Researcher: The target is a pyrin domain-containing protein from Percomorphaceae, possibly just one domain of it, and the binder is an antibody Fv.

Target sequence: MTSACTITEAIADILEDLSEQNFEKFRHLLLDRRTNPRIKRGRVEGKNFLGVTEVMVSTFTEDGALTVTEELLRKIGLNAEANHLGKMCFELKYWT

Starting design: VH: QVQLQQWGAGLLKPSETLSLTCAVYGGSFGPSIFSWIRQPPGKGLEWIGEIFDNGSVLYNPSLKSRVTMSVDTSKNQFSLKVSSVTAADTAVYFCARTSADLPGKDVWGKGTTVTVSS VL: QSVLTQPPSASGTPGQRVSISCSGSSSNIGIYYVWWYQQLPGTAPKLLIFANNKRPSGVPDRFSGSKSGTSASLAISGLRSEDEADYYCAADERSSLSDVFGTGTKVTVL

The two are predicted to dock like this:
């Protein structure tokens, strides 16, 4: 096992690959969510993909952060990215 | 134990739609990822795409505009459609499954030979 | 396009060790697990190695896999006539969000 990866790392990798425009859309939609727990602007403002990932995991747990990330990626129109994240986490959850 | 049986039309004319079905026997349908892979005569394997038991899909980008996959959990089946076929789509088509219990594509169908006439 | 390159053939005599390379990139093998499949003539592929170096139940321990950097290798020790087959590596590809197979290697037992 030379490349162990966690759900947190999978989320960070997907967010790292987003264009600057799509990452800003992601951050905006994350702040605009209407269900608790909510994330306050000060916790994600000025943070890169790692910082945003850490805030989501600490707020929603790993499984919750995965669900939120997939949801927001689909809202941006990035369905293939959401599906790929789901595939990577299927592999991580069941085969490691 | 778990087996995949596949079927569909094997001889097509250009511009027709390829339609193949694969059924799961001898085990649970999910959680699973179901794949289609093709192999032109004398050539290597090409991944076409995959579908999760919940209907989520990933497609080979070079084929994405022509490919549709679907799953029918009530029948334990999943399907592939490839529209606007040409001679380049002539191949043996395999279905395969990846499940929570069995790593990788551990169960494969026997293959369906598809020939697109010229 | 296939992005995983394998030699088109490899050969050995019974009892020898044969190695098959699989050359990828930082967007596939460099960050993802490698799978290996064996395809006997006229049959569907069969999973041989998963997660770089693990064997499913029923695969003999003379088959071994390894990964280093952006390349992977399958080794067959104690080569037997029943090992004559085509062998394919596979990995996820981050740039296209897809699976890719290697170009395939025909192993011949002399």
């Amino acid at each position: 096992m030379t490349s162990a990866c966690t759900i947190t790392e999978a989320i960070a990798d997907i967010l790292e690959d987003l264009s600057e425009q799509n990452f800003e859309k992601f951050r905006h939609l994350l702040l605009d969510r209407r269900t608790n727990p909510r994330i306050k602007r000060g916790r994600v403002e000025g943070k890169n993909f790692l910082g945003v990932t850490e805030v989501m995991v600490s707020t929603f747990t790993e499984d919750g952060a995965l669900t939120v990330t997939e949801e927001l990626l689909r809202k941006i129109g990035l369905n293939a990215e959401a599906n790929h994240l789901g595939k990577m986490c299927f592999e991580l959850k069941y085969w490691t | 134990q778990v087996q995949l049986q596949q079927w569909g039309a094997g001889l097509l004319k250009p511009s027709e739609t390829l339609s193949l079905t694969c059924a799961v026997y001898g085990g649970s349908f999910g959680p699973s990822i179901f794949s289609w892979i093709r192999q032109p005569p004398g050539k290597g394997l090409e991944w076409i795409g995959e579908i999760f038991d919940n209907g989520s899909v990933l497609y080979n980008p070079s084929l994405k505009s022509r490919v549709t996959m679907s799953v029918d959990t009530s029948k334990n089946q999943f399907s592939l459609k490839v529209s606007s076929v040409t001679a380049a789509d002539t191949a043996v088509y395999f279905c395969a499954r990846t499940s929570a219990d069995l790593p990788g594509k551990d169960v494969w169908g026997k293959g369906t030979t598809v020939t697109v006439s010229s | 396009q296939s992005v995983l390159t394998q030699p088109p053939s490899a050969s050995g005599t019974p009892g020898q060790r044969v190695s098959i390379s699989c050359s990828g990139s930082s967007s596939n093998i460099g960050i993802y697990y490698v799978w290996w499949y064996q395809q006997l003539p006229g049959t569907a592929p069969k999973l041989l190695i998963f997660a770089n170096n693990k064997r499913p139940s029923g695969v003999p321990d003379r088959f071994s896999g390894s990964k280093s950097g952006t390349s992977a290798s399958l080794a067959i020790s104690g080569l037997r006539s029943e090992d004559e087959a085509d062998y394919y590596c596979a990995a996820d590809e981050r740039s296209s969000l897809s699976d890719v197979f290697g170009t395939g290697t025909k192993v011949t037992v002399l």

How does this design sit on the target?

Modeller: Every structure and binding effect here is computed, with no laboratory measurement behind it. Numbering is sequential along each chain, and binder residues are marked heavy or light.

The heavy chain lies along a helical stretch of the target. Heavy L58 rests against target A80, N83, H84 and K87, while heavy I33, A100 and P103 meet target F90, Y94 and W95, respectively. Target K87 forms salt bridges with heavy E50, light D92 and light D99. On a second helical stretch, light R94 pairs with the target's acidic E16 and D17.

Researcher: Is light L97F likely to hurt the interaction?

Modeller: No, predicted binding stays about the same. In CDR-L3, leucine and phenylalanine both lie against target A80, E81 and H84, so the ring seems to fit without adding much. A backbone hydrogen bond appears between light I31 and target S3, but the starting design remains the current lead.

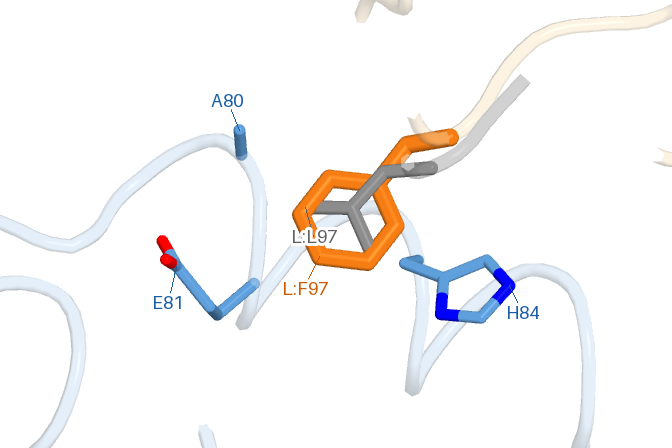
Light L97F beside target A80, E81 and H84, with the old side chain gray, the new one orange and target residues blue. Throughout, dashed lines are the polar contacts of just the one model drawn; the text goes by what most predictions agree on, which may be fewer bonds.

Researcher: Is heavy A100Y expected to enhance affinity or reduce it?

Modeller: It is expected to reduce it. This CDR-H3 alanine sits against target Y94. A tyrosine ring may be hard to accommodate there, but the variant has no reliable modelled placement, so that is conjecture. Alanine stays.

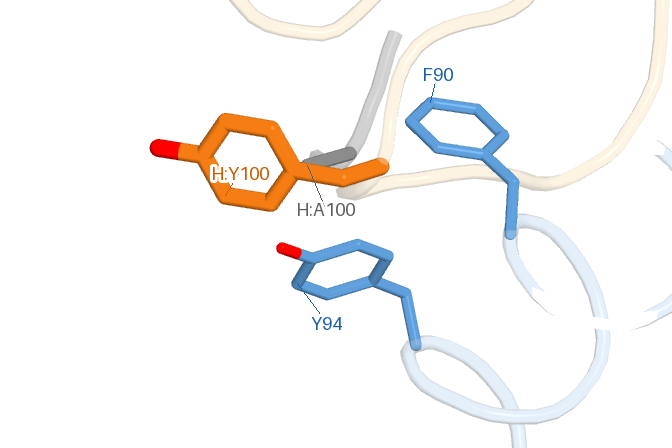
Heavy A100Y with target F90 and Y94.

Researcher: Briefly, what does heavy L58F do to binding?

Modeller: It impairs predicted binding. The CDR-H2 leucine fits among target A80, N83, H84 and K87, where a broad, rigid ring might sit poorly. The mutant complex is too uncertain to confirm that, and the current lead keeps leucine.

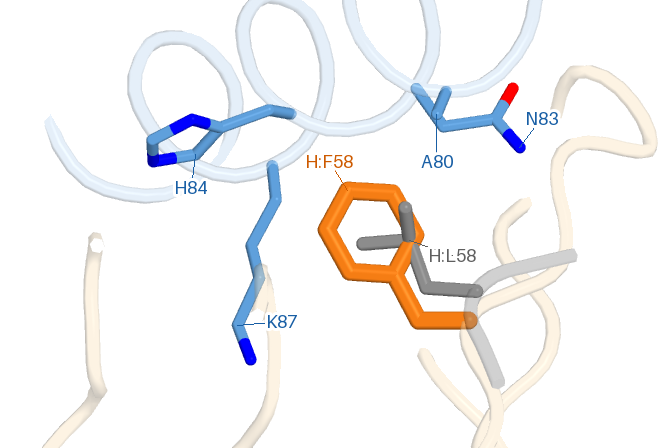
Heavy L58F with target A80, N83, H84 and K87.

Researcher: So if I introduce heavy V57Q, does binding go down?

Modeller: Yes, it is predicted to drop, so valine stays. This CDR-H2 residue hydrogen-bonds to target N83 through its backbone, which glutamine could also do in principle. With no dependable structure for the variant, the contacts leave the loss unexplained.

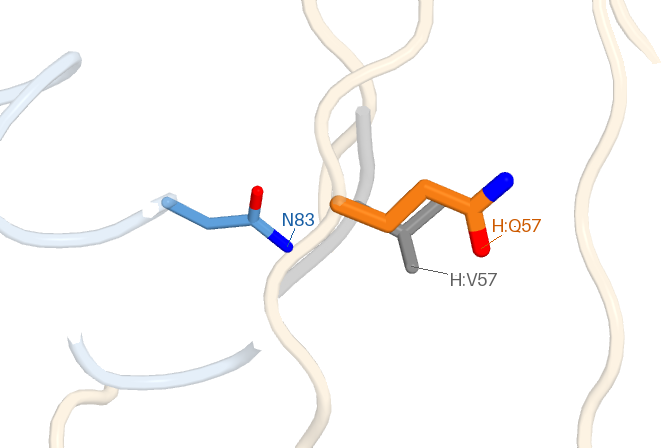
Heavy V57Q with target N83.

Researcher: Should I expect light I31R to leave binding intact, or change it?

Modeller: Expect a change for the better. The CDR-L1 isoleucine only grazes target S3, whereas arginine forms salt bridges with target D13 and E16. A long, positive side chain plausibly suits this acidic patch. Light R94 gives up its bridge to target E16, while light Y32 gains a hydrogen bond to target D13 and heavy I33 meets target K87. This variant becomes the current lead.

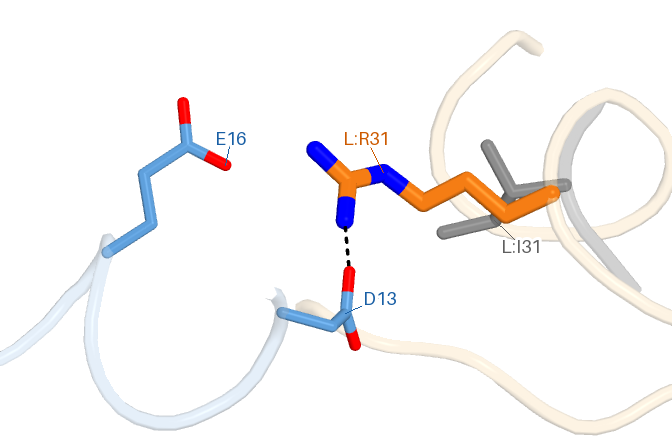
Light I31R with target D13 and E16.

Researcher: Is light Y33W likely to weaken the interaction?

Modeller: No, it is predicted to stay much the same. The CDR-L1 tyrosine skims target A4, C5 and L92, and tryptophan settles against target W95 and T96 instead. Closer contact brings no clear advantage, so the mutation is not carried forward.

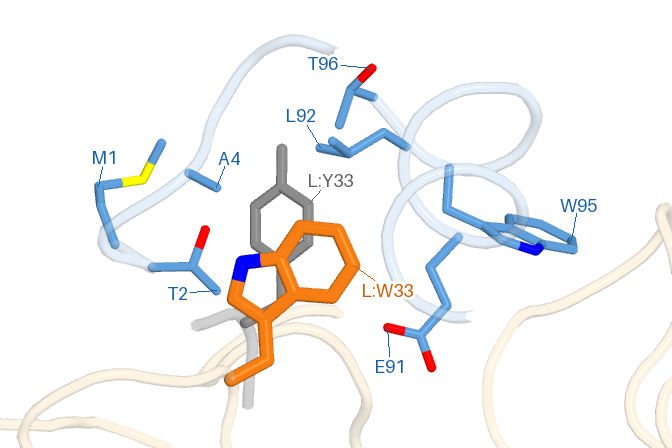
Light Y33W with target residues including A4, L92, W95 and T96.

Researcher: Would light R31I + light Y33F + light L97Y enhance affinity or reduce it?

Modeller: The combination is expected to reduce it. Light position 31 loses its salt bridges to target D13 and E16. Light F33 lies against target S3 and W95, and light Y97 keeps leucine's partners. Losing the arginine is a likely cause, given its earlier benefit, but this step cannot separate the three mutations. None is kept.

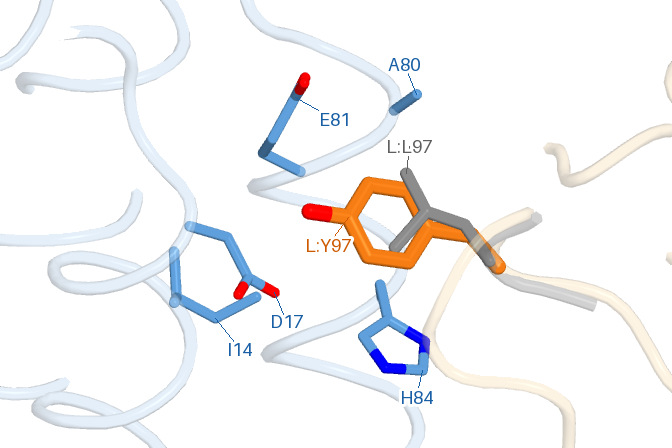
Light L97Y with target I14, D17, A80, E81 and H84.

Researcher: In brief, how does light R94Y affect binding?

Modeller: It severely impairs predicted binding. In the current lead, this CDR-L3 arginine forms salt bridges with target D13 and D17 and hydrogen-bonds to the D13 backbone. Tyrosine offers only packing and a hydrogen bond with D17. Light R31 and Y32 also lose their bonds to target D13, suggesting that the arginine supports a wider polar network. It stays.

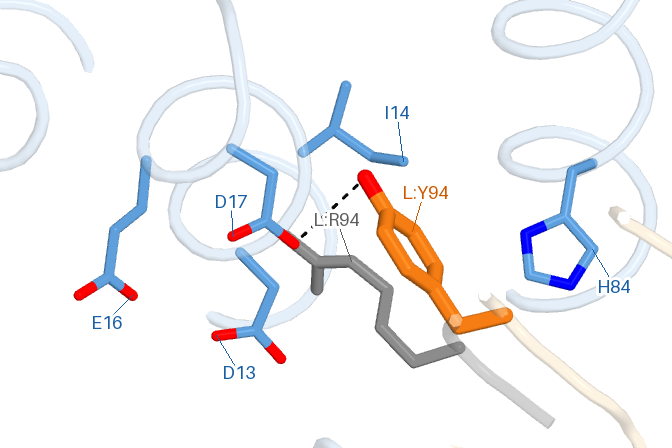
Light R94Y with target D13, I14, E16, D17 and H84.

Researcher: If I introduce light Y33R, does binding fall?

Modeller: No, it holds steady in the prediction. Like tyrosine, arginine makes only glancing contact, here with target S3, A4 and L92, and it finds no acidic partner. Light W35 gains contact with target E91, while light R94 loses its bridge to target D13. The current lead is unchanged.

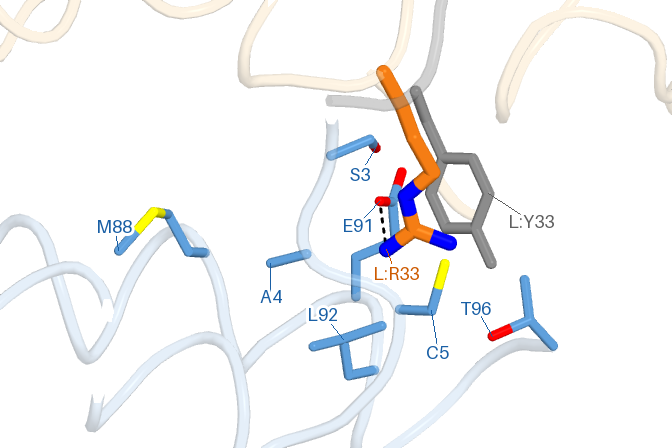
Light Y33R with target residues including S3, A4, C5 and L92.

Researcher: Should heavy S99R leave binding intact, or change it?

Modeller: It is predicted to change it for the worse. Serine and arginine both merely brush target F90 from CDR-H3, so the contacts do not account for the difference. Serine is retained.

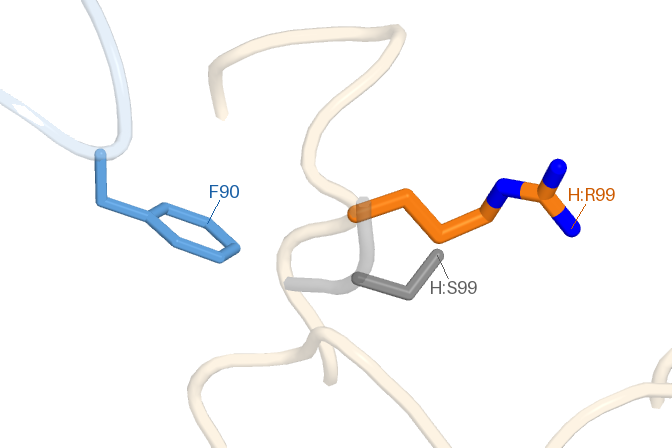
Heavy S99R with target F90.

Researcher: Is heavy F52M + heavy A100K + heavy L102F likely to hurt the interaction?

Modeller: No, it is predicted to help. In CDR-H2, heavy M52 contacts target K87 and F90, where phenylalanine meets G86 and K87. In CDR-H3, heavy K100 keeps the contact with target Y94 and adds a backbone hydrogen bond to target W95. Heavy F102 lightly touches that tryptophan, where leucine has no consistent partner.

Heavy P31 and T98 also join in against the target's aromatic patch of F90, Y94 and W95. Fuller coverage there may outweigh the losses: heavy L58 leaves target K87, and light Y32 leaves target D13 and M88. The gain belongs to the set, and all three mutations enter the current lead.

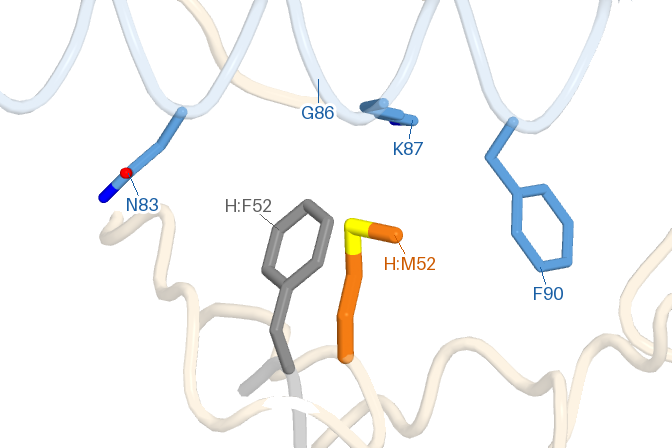
Heavy F52M with target N83, G86, K87 and F90.

Researcher: Is light Y32S expected to raise affinity or lower it?

Modeller: It is expected to raise it. The CDR-L1 tyrosine now rests on target T2, while serine scarcely reaches target M1. Light R94 gains contact with target H84 but loses its hydrogen bond to the target D13 backbone. Light D92 loses its bridge to target K87, and heavy L58 leaves target N83. A smaller residue may let the loops settle differently, though these contacts give no clear explanation. Serine joins the current lead.

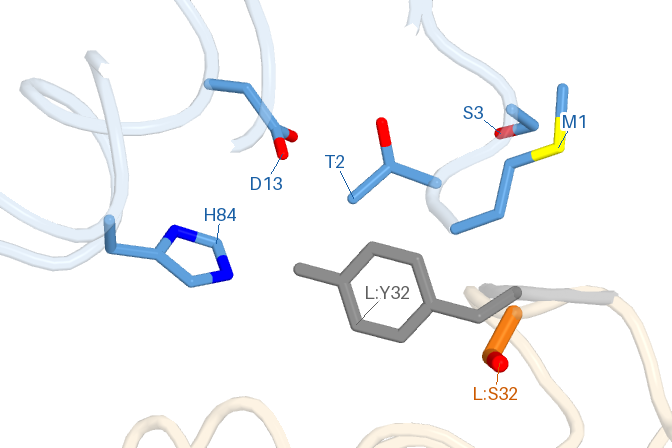
Light Y32S with target M1, T2, S3, D13 and H84.

Researcher: Briefly, what does heavy E50D + light R31H + light L97Y do?

Modeller: It greatly impairs predicted binding. In CDR-H2, the shorter heavy D50 keeps the salt bridge to target K87 but no longer packs against it. Light H31 trades arginine's bridges, now to target D13 and D17, for backbone hydrogen bonds with target S3. Light Y97 again keeps the same partners. The lost charge pairing and shorter reach could both matter, but neither is isolated. The current lead stands.

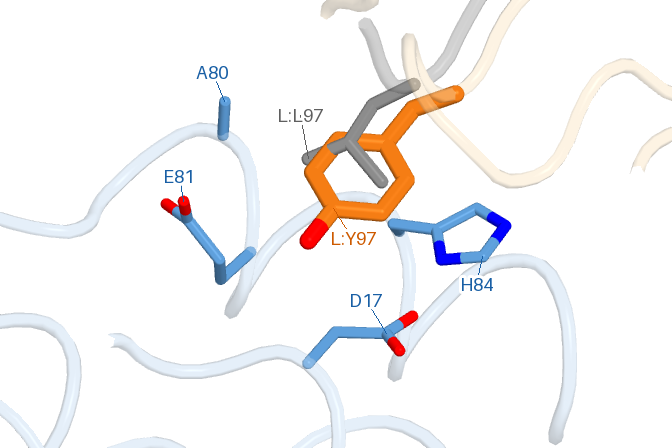
Light L97Y with target D17, A80, E81 and H84.

Researcher: So if I introduce heavy M52F, does binding go down?

Modeller: Yes, predicted binding drops sharply. Phenylalanine returns to target G86 and K87, giving up methionine's contact with target F90. Heavy P31 loses target F90 and Y94, and heavy S99 loses a backbone hydrogen bond to target W95. New contacts, including heavy K100 with target F90, apparently do not compensate. This step isolates heavy position 52, where flexible methionine may help neighbouring loops reach the aromatic patch. It stays.

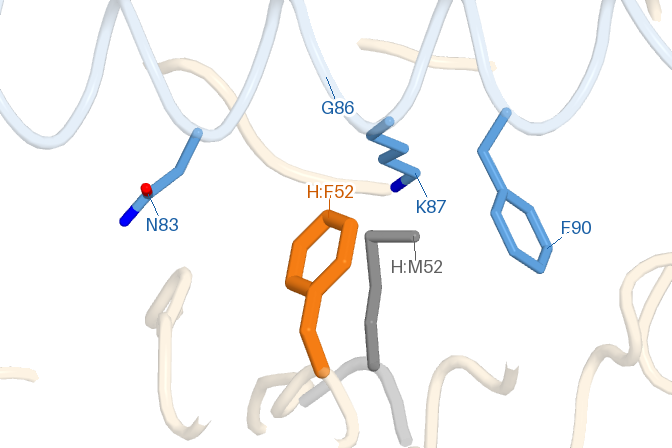
Heavy M52F with target N83, G86, K87 and F90.

Researcher: Should I expect heavy F102Y to preserve binding, or change it?

Modeller: Expect a change for the worse. Either ring only skims target W95. Heavy S56 gains packing with target N83 and light D92 regains its bridge to target K87, so the contacts do not explain the hydroxyl's cost. Phenylalanine is kept.

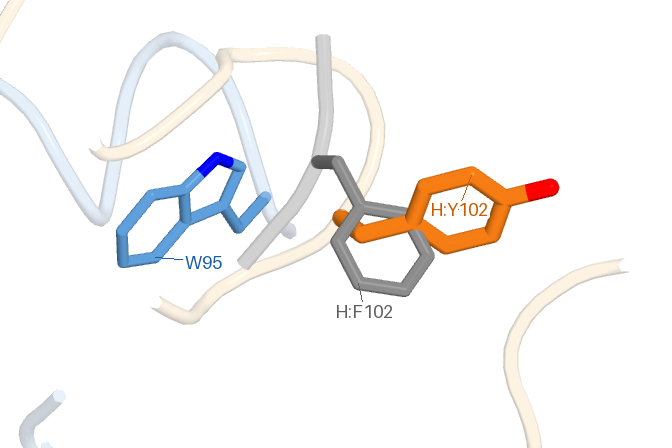
Heavy F102Y with target W95.

Researcher: Which variant ranks highest overall?

Modeller: The one carrying heavy F52M + heavy A100K + heavy L102F + light I31R + light Y32S. It is predicted to bind far better than the start, and its interface is modelled with confidence.

Its sequence: VH: QVQLQQWGAGLLKPSETLSLTCAVYGGSFGPSIFSWIRQPPGKGLEWIGEIMDNGSVLYNPSLKSRVTMSVDTSKNQFSLKVSSVTAADTAVYFCARTSKDFPGKDVWGKGTTVTVSS VL: QSVLTQPPSASGTPGQRVSISCSGSSSNIGRSYVWWYQQLPGTAPKLLIFANNKRPSGVPDRFSGSKSGTSASLAISGLRSEDEADYYCAADERSSLSDVFGTGTKVTVL

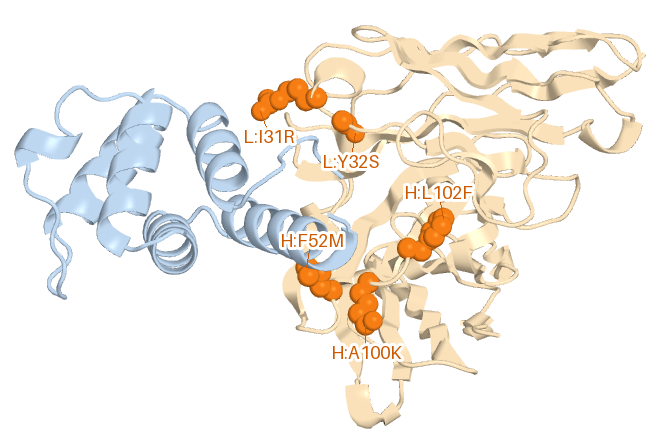
The whole final complex, with the target pale blue, the binder pale orange and side chains that differ from the start as orange spheres.

Researcher: What does this target want from a binder?

Modeller: The predictions favor arginines at light 31 and 94, facing the target's acidic D13 and D17. Target K87 is met by acidic side chains, heavy E50 and light D99. Nearby, leucines at heavy 58 and light 97 cover target A80 and H84, with phenylalanine tolerated only at the light position.

They also favor broad coverage of target F90, Y94 and W95. Methionine at heavy 52 has the clearest support, with heavy P31, I33, T98, K100 and P103 supplying further packing. Serine is preferred to tyrosine at light 32, while light 33 accepts tyrosine, tryptophan or arginine about equally.

The predictions argue most strongly against tyrosine at light 94 and phenylalanine at heavy 52. They also disfavor heavy V57Q, L58F, S99R, A100Y and F102Y. Extra bulk alone is no dependable gain, and positive charge looks most useful where it can reach the target's acidic patch.